The target is a bacterial 3-keto-5-aminohexanoate cleavage protein.

Target sequence: MASKITSLGILPEIEVFDTGHLWLAKKLVNEGLIKNPVLLQLCMGIPWGAPNDINTFMSLVNNIPKDWTWSAFSIGQFQIPYVALATLAGGNVRVGLEDNIWLEKGQLAKNYQLVEKAVNVIETSGSKVMSAKVVRETLRLKKQ

Starting minibinder sequence: DEDKLIEVVGAVAERISGDRFRFRVLMEIEFKGKDYLVIAYYLGTSEDKPDDLTDDDFNNEKISFTLFVEN

Predicted starting complex, target first:
Amino acid sequence: MASKITSLGILPEIEVFDTGHLWLAKKLVNEGLIKNPVLLQLCMGIPWGAPNDINTFMSLVNNIPKDWTWSAFSIGQFQIPYVALATLAGGNVRVGLEDNIWLEKGQLAKNYQLVEKAVNVIETSGSKVMSAKVVRETLRLKKQ
Amino acid sequence: DEDKLIEVVGAVAERISGDRFRFRVLMEIEFKGKDYLVIAYYLGTSEDKPDDLTDDDFNNEKISFTLFVEN
């Protein structure tokens, strides 16, 4: 896996661990303290925020303003299942060794393996990972 | 370019202690012949440069990525 870093401007990302954080984020945007486009990240199943069951997840998703961009993830064994869950709910996904070290039970992962699994889940679900152009347009980034 | 990327990360970076930061970097990565634009999350200092990451560092470090999904 090779990487290339591109300078793209400032993009604020709001991390939400429970309903109170989402409520605050909406207040800050309504008051003009945080400007669109908003990138929200639902951090599910992290003690002692929101549990990561599907009902709790969908409760948070249903309260996100429809014009916001959001992603969701959970930790450990729930990382890959949350790729499927977030994809089906219409959101973006997060994977990687910061949140989960296991490829499978008892097998340590490398980052490319987790990304590979995530891409496979997304594509099997009938979606695909956005092209760089689409991402730049969605996030209203300054540099092309 | 890499200079602007460092400044952007510094603007949204969360200070942990002293000169230690949690960075959020928008970057292109190549995976199986395809290019993706992702947000990478990693720890560093004000002197770290994202373009100093090697493929081994990238694959073995506690770094996570947001992948953007097209419906």
């Amino acid at each position: 896996m090779a990487s290339k870093i591109t300078s793209l401007g400032i993009l604020p990302e709001i991390e939400v661990f429970d309903t109170g954080h989402l409520w605050l984020a909406k207040k800050l945007v309504n008051e003009g303290l945080i400007k669109n486009p908003v990138l929200l990240q639902l951090c599910m199943g992290i003690p002692w925020g929101a549990p990561n069951d599907i009902n709790t997840f969908m409760s948070l998703v249903n309260n996100i303003p429809k014009d916001w961009t959001w992603s969701a993830f959970s930790i450990g064994q729930f990382q890959i299942p949350y790729v499927a869950l977030a994809t089906l709910a219409g959101g973006n996904v997060r994977v990687g060794l910061e949140d989960n070290i296991w490829l499978e039970k008892g097998q340590l992962a490398k980052n490319y393996q987790l990304v590979e699994k995530a891409v496979n889940v997304i594509e099997t679900s009938g979606s695909k990972v956005m092209s760089a152009k689409v991402v730049r347009e969605t996030l209203r980034l300054k540099k092309q | 370019d890499e200079d602007k990327l460092i400044e952007v990360v510094g603007a949204v970076a969360e200070r942990i202690s002293g000169d230690r930061f949690r960075f959020r970097v928008l970057m292109e990565i190549e995976f199986k012949g395809k290019d993706y634009l992702v947000i990478a999350y990693y720890l560093g200092t004000s002197e770290d440069k994202p373009d100093d990451l090697t493929d081994d560092d990238f694959n073995n470090e506690k770094i996570s990525f947001t992948l953007f999904v097209e419906n």

Changes in binding reflect how a structure prediction model judges each variant's interface, so structures and outcomes are computed, not measured.

## Trial 1: L67R

What does L67R, in strand 4 of the starting binder, do?

It makes a far poorer predicted binder. L67 packs against target V93 and shares a backbone hydrogen bond with it, whereas the arginine variant cannot be placed reliably. A long, charged side chain probably fits badly against this nonpolar surface. The starting design remains the parent, meaning the best design so far.

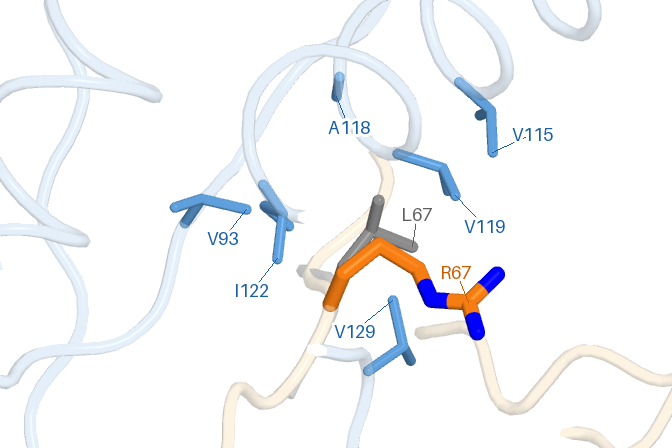
L67R, with the old side chain in gray, the new one in orange and target residues, including V93, V115 and I122, in blue. Here and below, any dashes link polar atoms that lie close in one sampled model; a bond that most other predictions lack is treated as absent in the text.

## Trial 2: E30G, F31M, P50K

How do E30G and F31M in strand 2 fare with the loop mutation P50K?

They come out behind in the prediction and are dropped. In the parent, E30 meets target A2, P50 touches target I5, and F31 lies against target Y112, V115 and E116. The variant's binding position is uncertain. Losing the aromatic ring or loosening the strand with glycine could matter, but the effects cannot be separated.

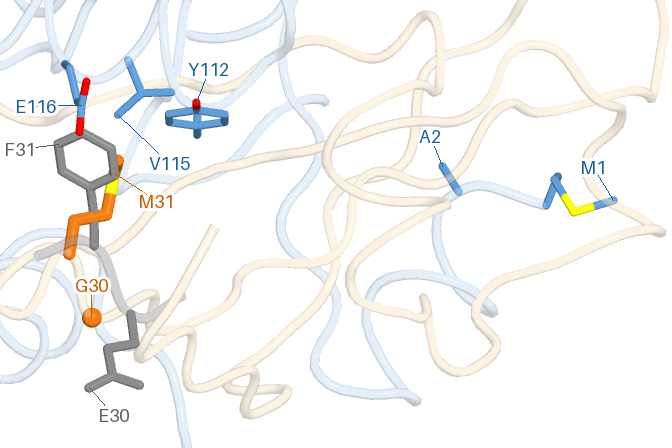
F31M and E30G, with target A2, Y112, V115 and E116.

## Trial 3: F21Y, F58L

What follows from pairing F21Y in strand 2 with F58L in helix 1?

The variant is a better predicted binder and becomes the parent. Binder position 21 has no lasting target contact in either form. L58 gives up the phenylalanine's packing against target S3 but keeps the backbone hydrogen bond to target N111. Elsewhere, binder D35 gains a backbone bond with target A132, which may help, though neither mutation can be credited alone.

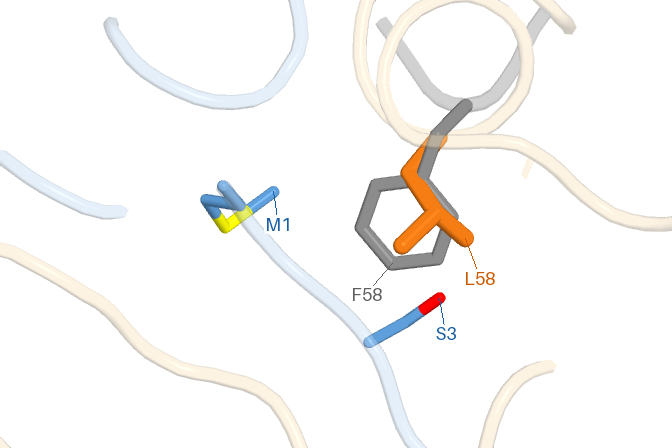
F58L, with target M1 and S3.

## Trial 4: F68I

How does the loop mutation F68I compare with the parent?

It is a poorer predicted binder, so F68 stays. The ring touches target L39, N92, M130, V135 and L139. Of these, isoleucine keeps only N92 and M130, adding target L8, and the binder shifts position. The smaller, branched side chain seems unable to span this largely hydrophobic patch.

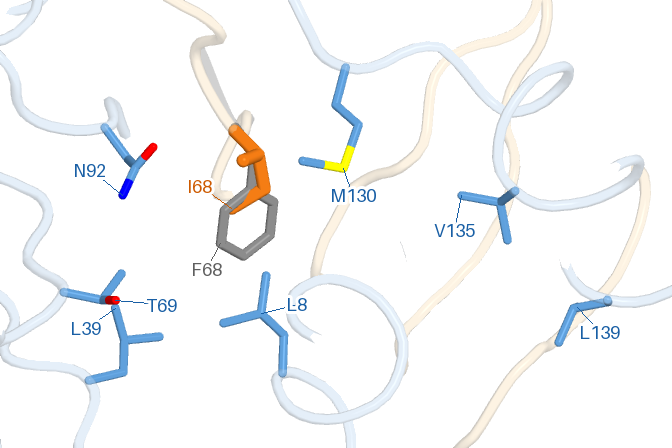
F68I, with target L8, L39, N92, M130, V135 and L139.

## Trial 5: Y41N, L58E, K62R

What happens with Y41N in strand 3, L58E in helix 1 and K62R in the following loop?

The prediction puts the trio behind, and the parent stands. Y41 hydrogen-bonds to target E13 and Q41 and packs against target E13 and R94, while the shorter asparagine only grazes the surface. E58 keeps the backbone bond to target N111, and R62 adds a bond to the backbone of target E98. Lost reach at position 41 is a plausible but unisolated cause.

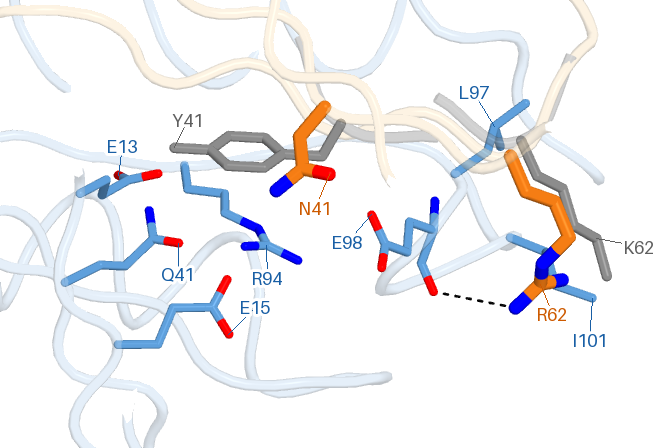
Y41N and K62R, with target E13, Q41, R94, L97 and E98.

## Trial 6: I63L

Does I63L, just before strand 4, make a difference?

Yes, it gives a poorer predicted binder and is not kept. The backbone of I63 bonds to target L97 and N111, while that of leucine bonds to target L97 and E98. Binder F31 also loses touch with target V115, and binder Y41 stops packing against target R94. Isoleucine's branching next to the backbone may help set the loop's shape.

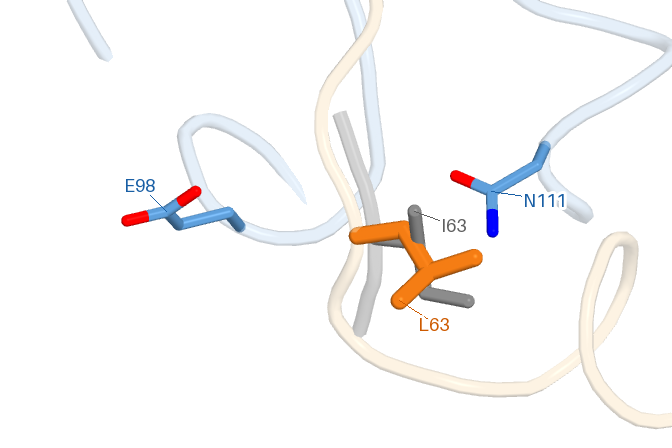
I63L, with target E98 and N111.

## Trial 7: I63F

What about an aromatic ring at the same position, I63F?

This comes out behind in the prediction, leaving I63 in place. The backbone again trades target N111 for E98. Binder R24 loses its salt bridge to target E15, and binder Y41 its hydrogen bond to target Q41. Like leucine, phenylalanine lacks isoleucine's early branch, which fits a role in loop shape.

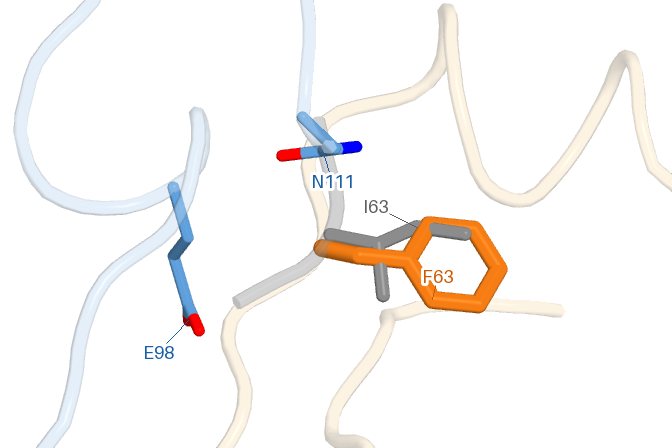
I63F, with target E98 and N111.

## Trial 8: K32N, D51E, F65L

How do the loop mutations K32N and D51E fare alongside F65L in strand 4?

Together they come out ahead in the prediction, and all are carried forward. N32 gives up the lysine's salt bridge to target E116, and position 51 still has no steady partner. L65 keeps the backbone bond with target V95 but loses the ring's packing against target N111. These contact changes do not explain the gain or single out a mutation.

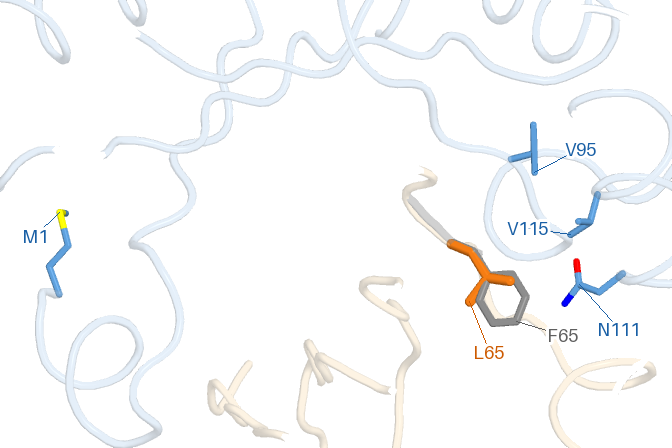
F65L, with target V95, N111 and V115.

## Trial 9: F31Q, I39K

What is the effect of F31Q in strand 2 with I39K in strand 3?

The result is a far poorer predicted binder, and both are discarded. F31 rests on target Y112, V115 and E116, while I39 only brushes target E13 and L39. No dependable complex emerges for the variant. Both mutations replace hydrophobic side chains with polar ones, so either might disrupt the interface or the binder's fold.

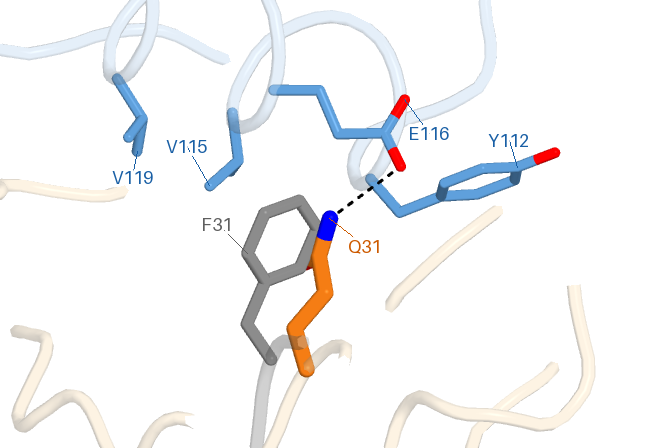
F31Q, with target Y112, V115, E116 and V119.

## Trial 10: V69A

Does V69A, in the binder's tail, change the prediction?

The variant comes out about level, and the parent is retained. Alanine loses valine's contact with target V93, yet still touches target I122 and keeps the backbone bond to target N92. Valine's extra bulk appears dispensable.

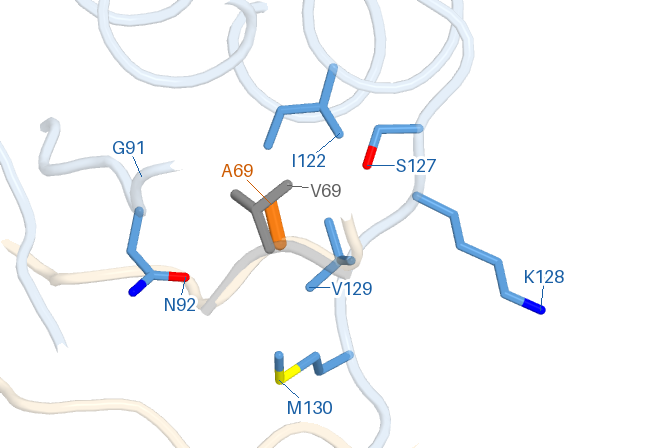
V69A, with target N92, I122 and S127.

## Trial 11: I63F

How does I63F fare now that the parent carries N32, E51 and L65?

It is again a poorer predicted binder and is set aside. This time F63 keeps the backbone bonds to target L97 and N111 while adding one to target E98. Loss of the N111 bond therefore cannot be the general explanation at this position, and the contacts leave the preference for isoleucine unexplained.

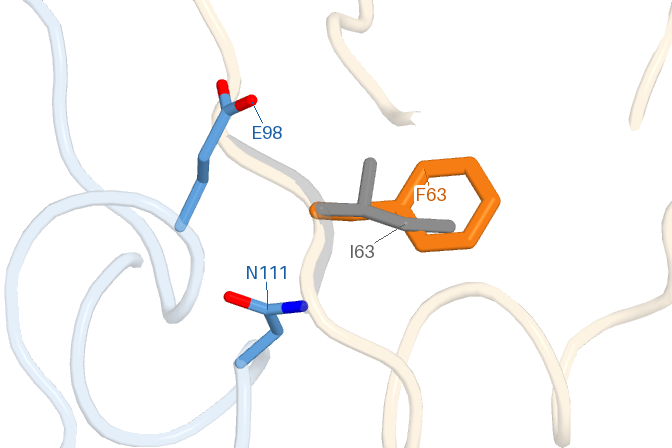
I63F, with target E98 and N111.

## Trial 12: L58H, V69Y

What comes of combining L58H in helix 1 with V69Y in the tail?

The pair falls far behind in the prediction, so the parent is unchanged. L58 and V69 bond through their backbones to target N111 and N92 respectively, and V69 touches target I122. The variant has no trustworthy placement. Tyrosine may be too bulky here, but the histidine could also be responsible.

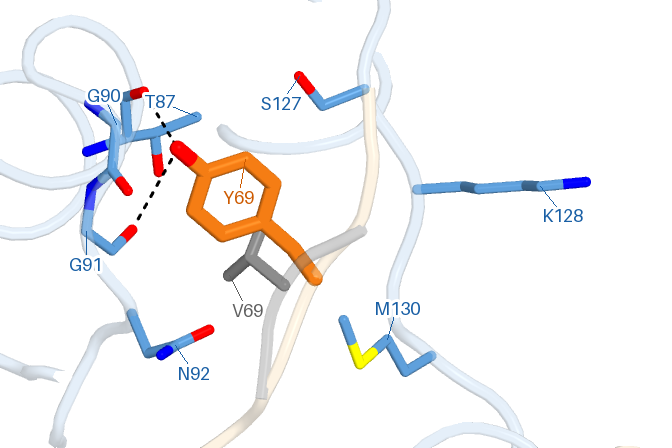
V69Y, with target T87, G90, N92 and S127.

## Trial 13: F68I

What does F68I do in the current parent?

It comes out behind in the prediction, and F68 is kept. Isoleucine holds on to target M130 but loses the ring's contacts with target N92, V135 and L139. The last two were also lost in trial 4, suggesting that reaching this target helix is part of phenylalanine's value.

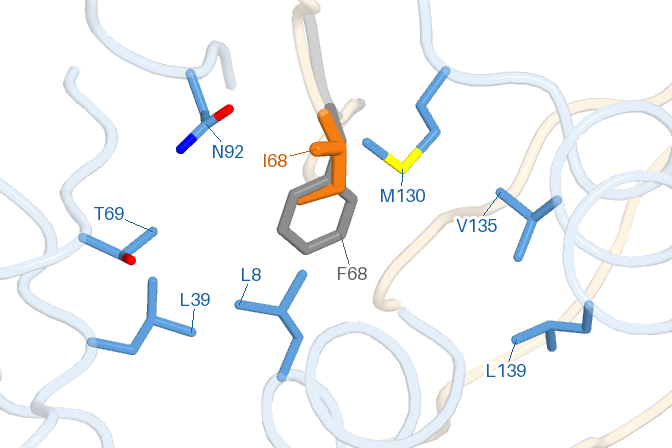
F68I, with target N92, M130, V135 and L139.

## Trial 14: D3I

How does D3I, in the binder's N-terminal loop, affect the design?

It makes a far better predicted binder, which becomes the parent. Aspartate has no consistent target contact, whereas isoleucine packs against target N111, Y112 and V115, on the helix that binder F31 also touches. Covering more nonpolar surface probably accounts for the gain, which comes even though binder Y41 loses its hydrogen bond to target Q41.

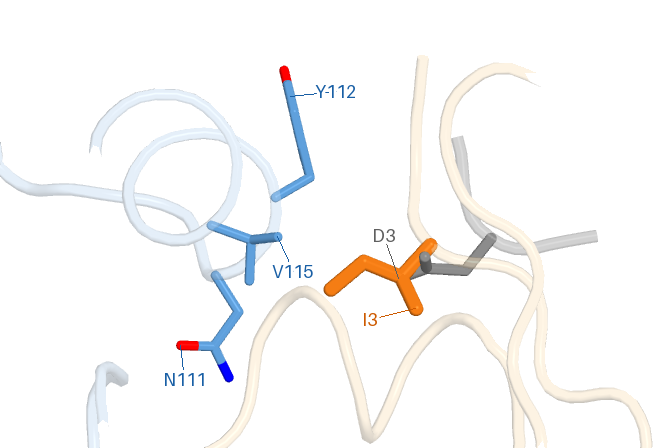
D3I, with target N111, Y112 and V115.

## Trial 15: V69I, N71H

What do V69I and N71H do together in the tail?

They leave predicted binding about the same and are not adopted. I69 still touches target I122 and adds packing against target N92, V93 and V129. H71 exchanges a hydrogen bond to target S127 for bonds to the backbone of target T87, G90 and G91. Extra contacts evidently need not improve a prediction.

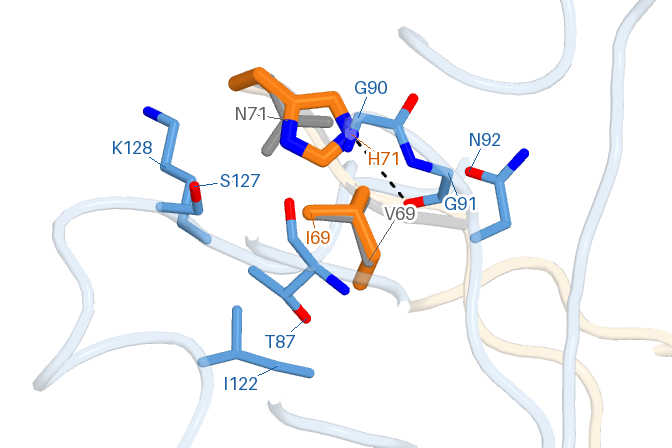
V69I and N71H, with target T87, G90, G91, N92 and I122.

## Trial 16: D1S, Y41H, K62P

Where does the combination of D1S at the N terminus, Y41H in strand 3 and the loop mutation K62P land?

It lands far behind in the prediction and is dropped. S1 packs against target Y112, which aspartate hardly reached. H41 keeps a hydrogen bond to target E13 but loses tyrosine's packing. P62 loses the lysine's contact with target L97 and gains a backbone bond to target N111. Binder R22 also approaches the like-charged target R94. Proline's rigidity may distort the loop, though this trial cannot assign blame.

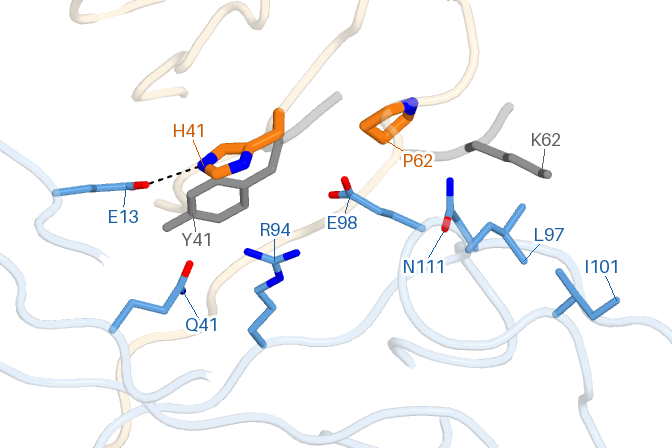
Y41H and K62P, with target E13, R94, L97 and N111.

## Trial 17: Y41H

What does Y41H do alone?

It is roughly level in the prediction, and the parent keeps Y41. Histidine loses the contacts with target E13 but packs against target R94 and hydrogen-bonds to it, so another polar ring seems adequate. The large drop in trial 16 thus probably involves D1S, K62P or the mutations acting together.

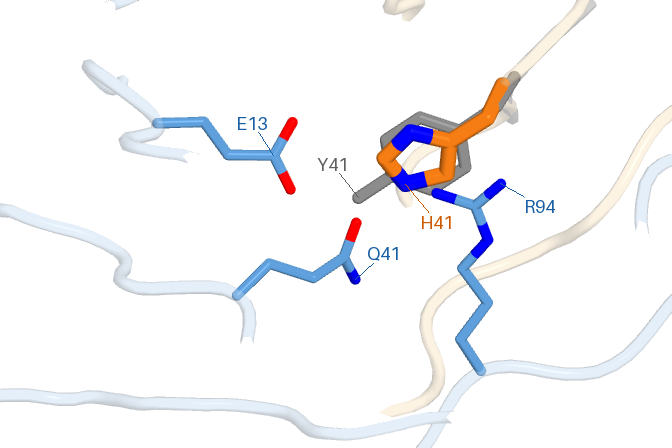
Y41H, with target E13, Q41 and R94.

## Trial 18: I3Q

What happens with I3Q in the N-terminal loop?

The variant is a far poorer predicted binder, so I3 stays. Its packing against target N111, Y112 and V115 disappears, and glutamine finds no steady partner. Since neither aspartate nor glutamine engages this patch, hydrophobic packing probably matters more than simply removing a charge.

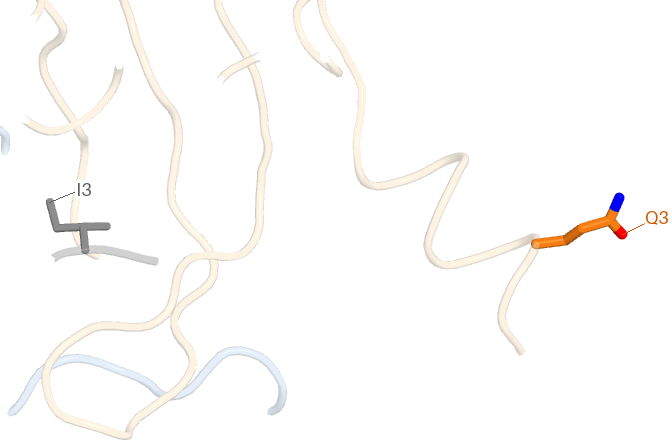
I3Q, with the parent overlaid on the variant's pose and no target residue near enough to draw.

## The overall best design

The best design comes from trial 14 and is a far better predicted binder than the start. It carries D3I, F21Y, K32N, D51E, F58L and F65L.

Its sequence: DEIKLIEVVGAVAERISGDRYRFRVLMEIEFNGKDYLVIAYYLGTSEDKPEDLTDDDLNNEKISLTLFVEN

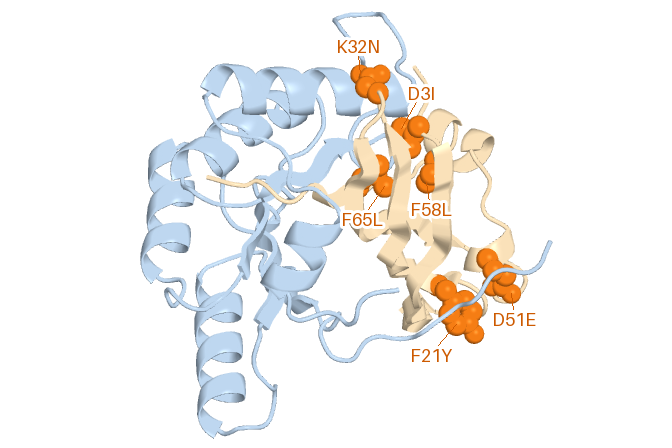
The whole final complex, with the target in pale blue, the binder in pale orange and side chains that differ from the start as orange spheres.

## What this target wants from a binder

The predictions favor a binder whose residues 63 to 70 pair by backbone hydrogen bonds with target L97, V95, V93, M130 and K128, supported by hydrophobic side chains. Leucine suits binder position 67, against target V93, and phenylalanine suits 68, reaching target V135 and L139. Isoleucine is preferred to leucine or phenylalanine at 63, perhaps for loop shape.

The clearest predicted gain comes from isoleucine at binder position 3, against target N111, Y112 and V115. Binder F31 covers the same helix and looks worth keeping, although it was never changed alone. At binder position 41, a ring that can hydrogen-bond, tyrosine or histidine, suits the charged surface around target E13 and R94. Position 69 tolerates small to medium aliphatic side chains.

The predictions disfavor aspartate or glutamine at binder position 3, arginine at 67 and isoleucine at 68. I39K, Y41N, K62P and V69Y also warrant caution, but each appeared only in a combination, so its own cost is unknown.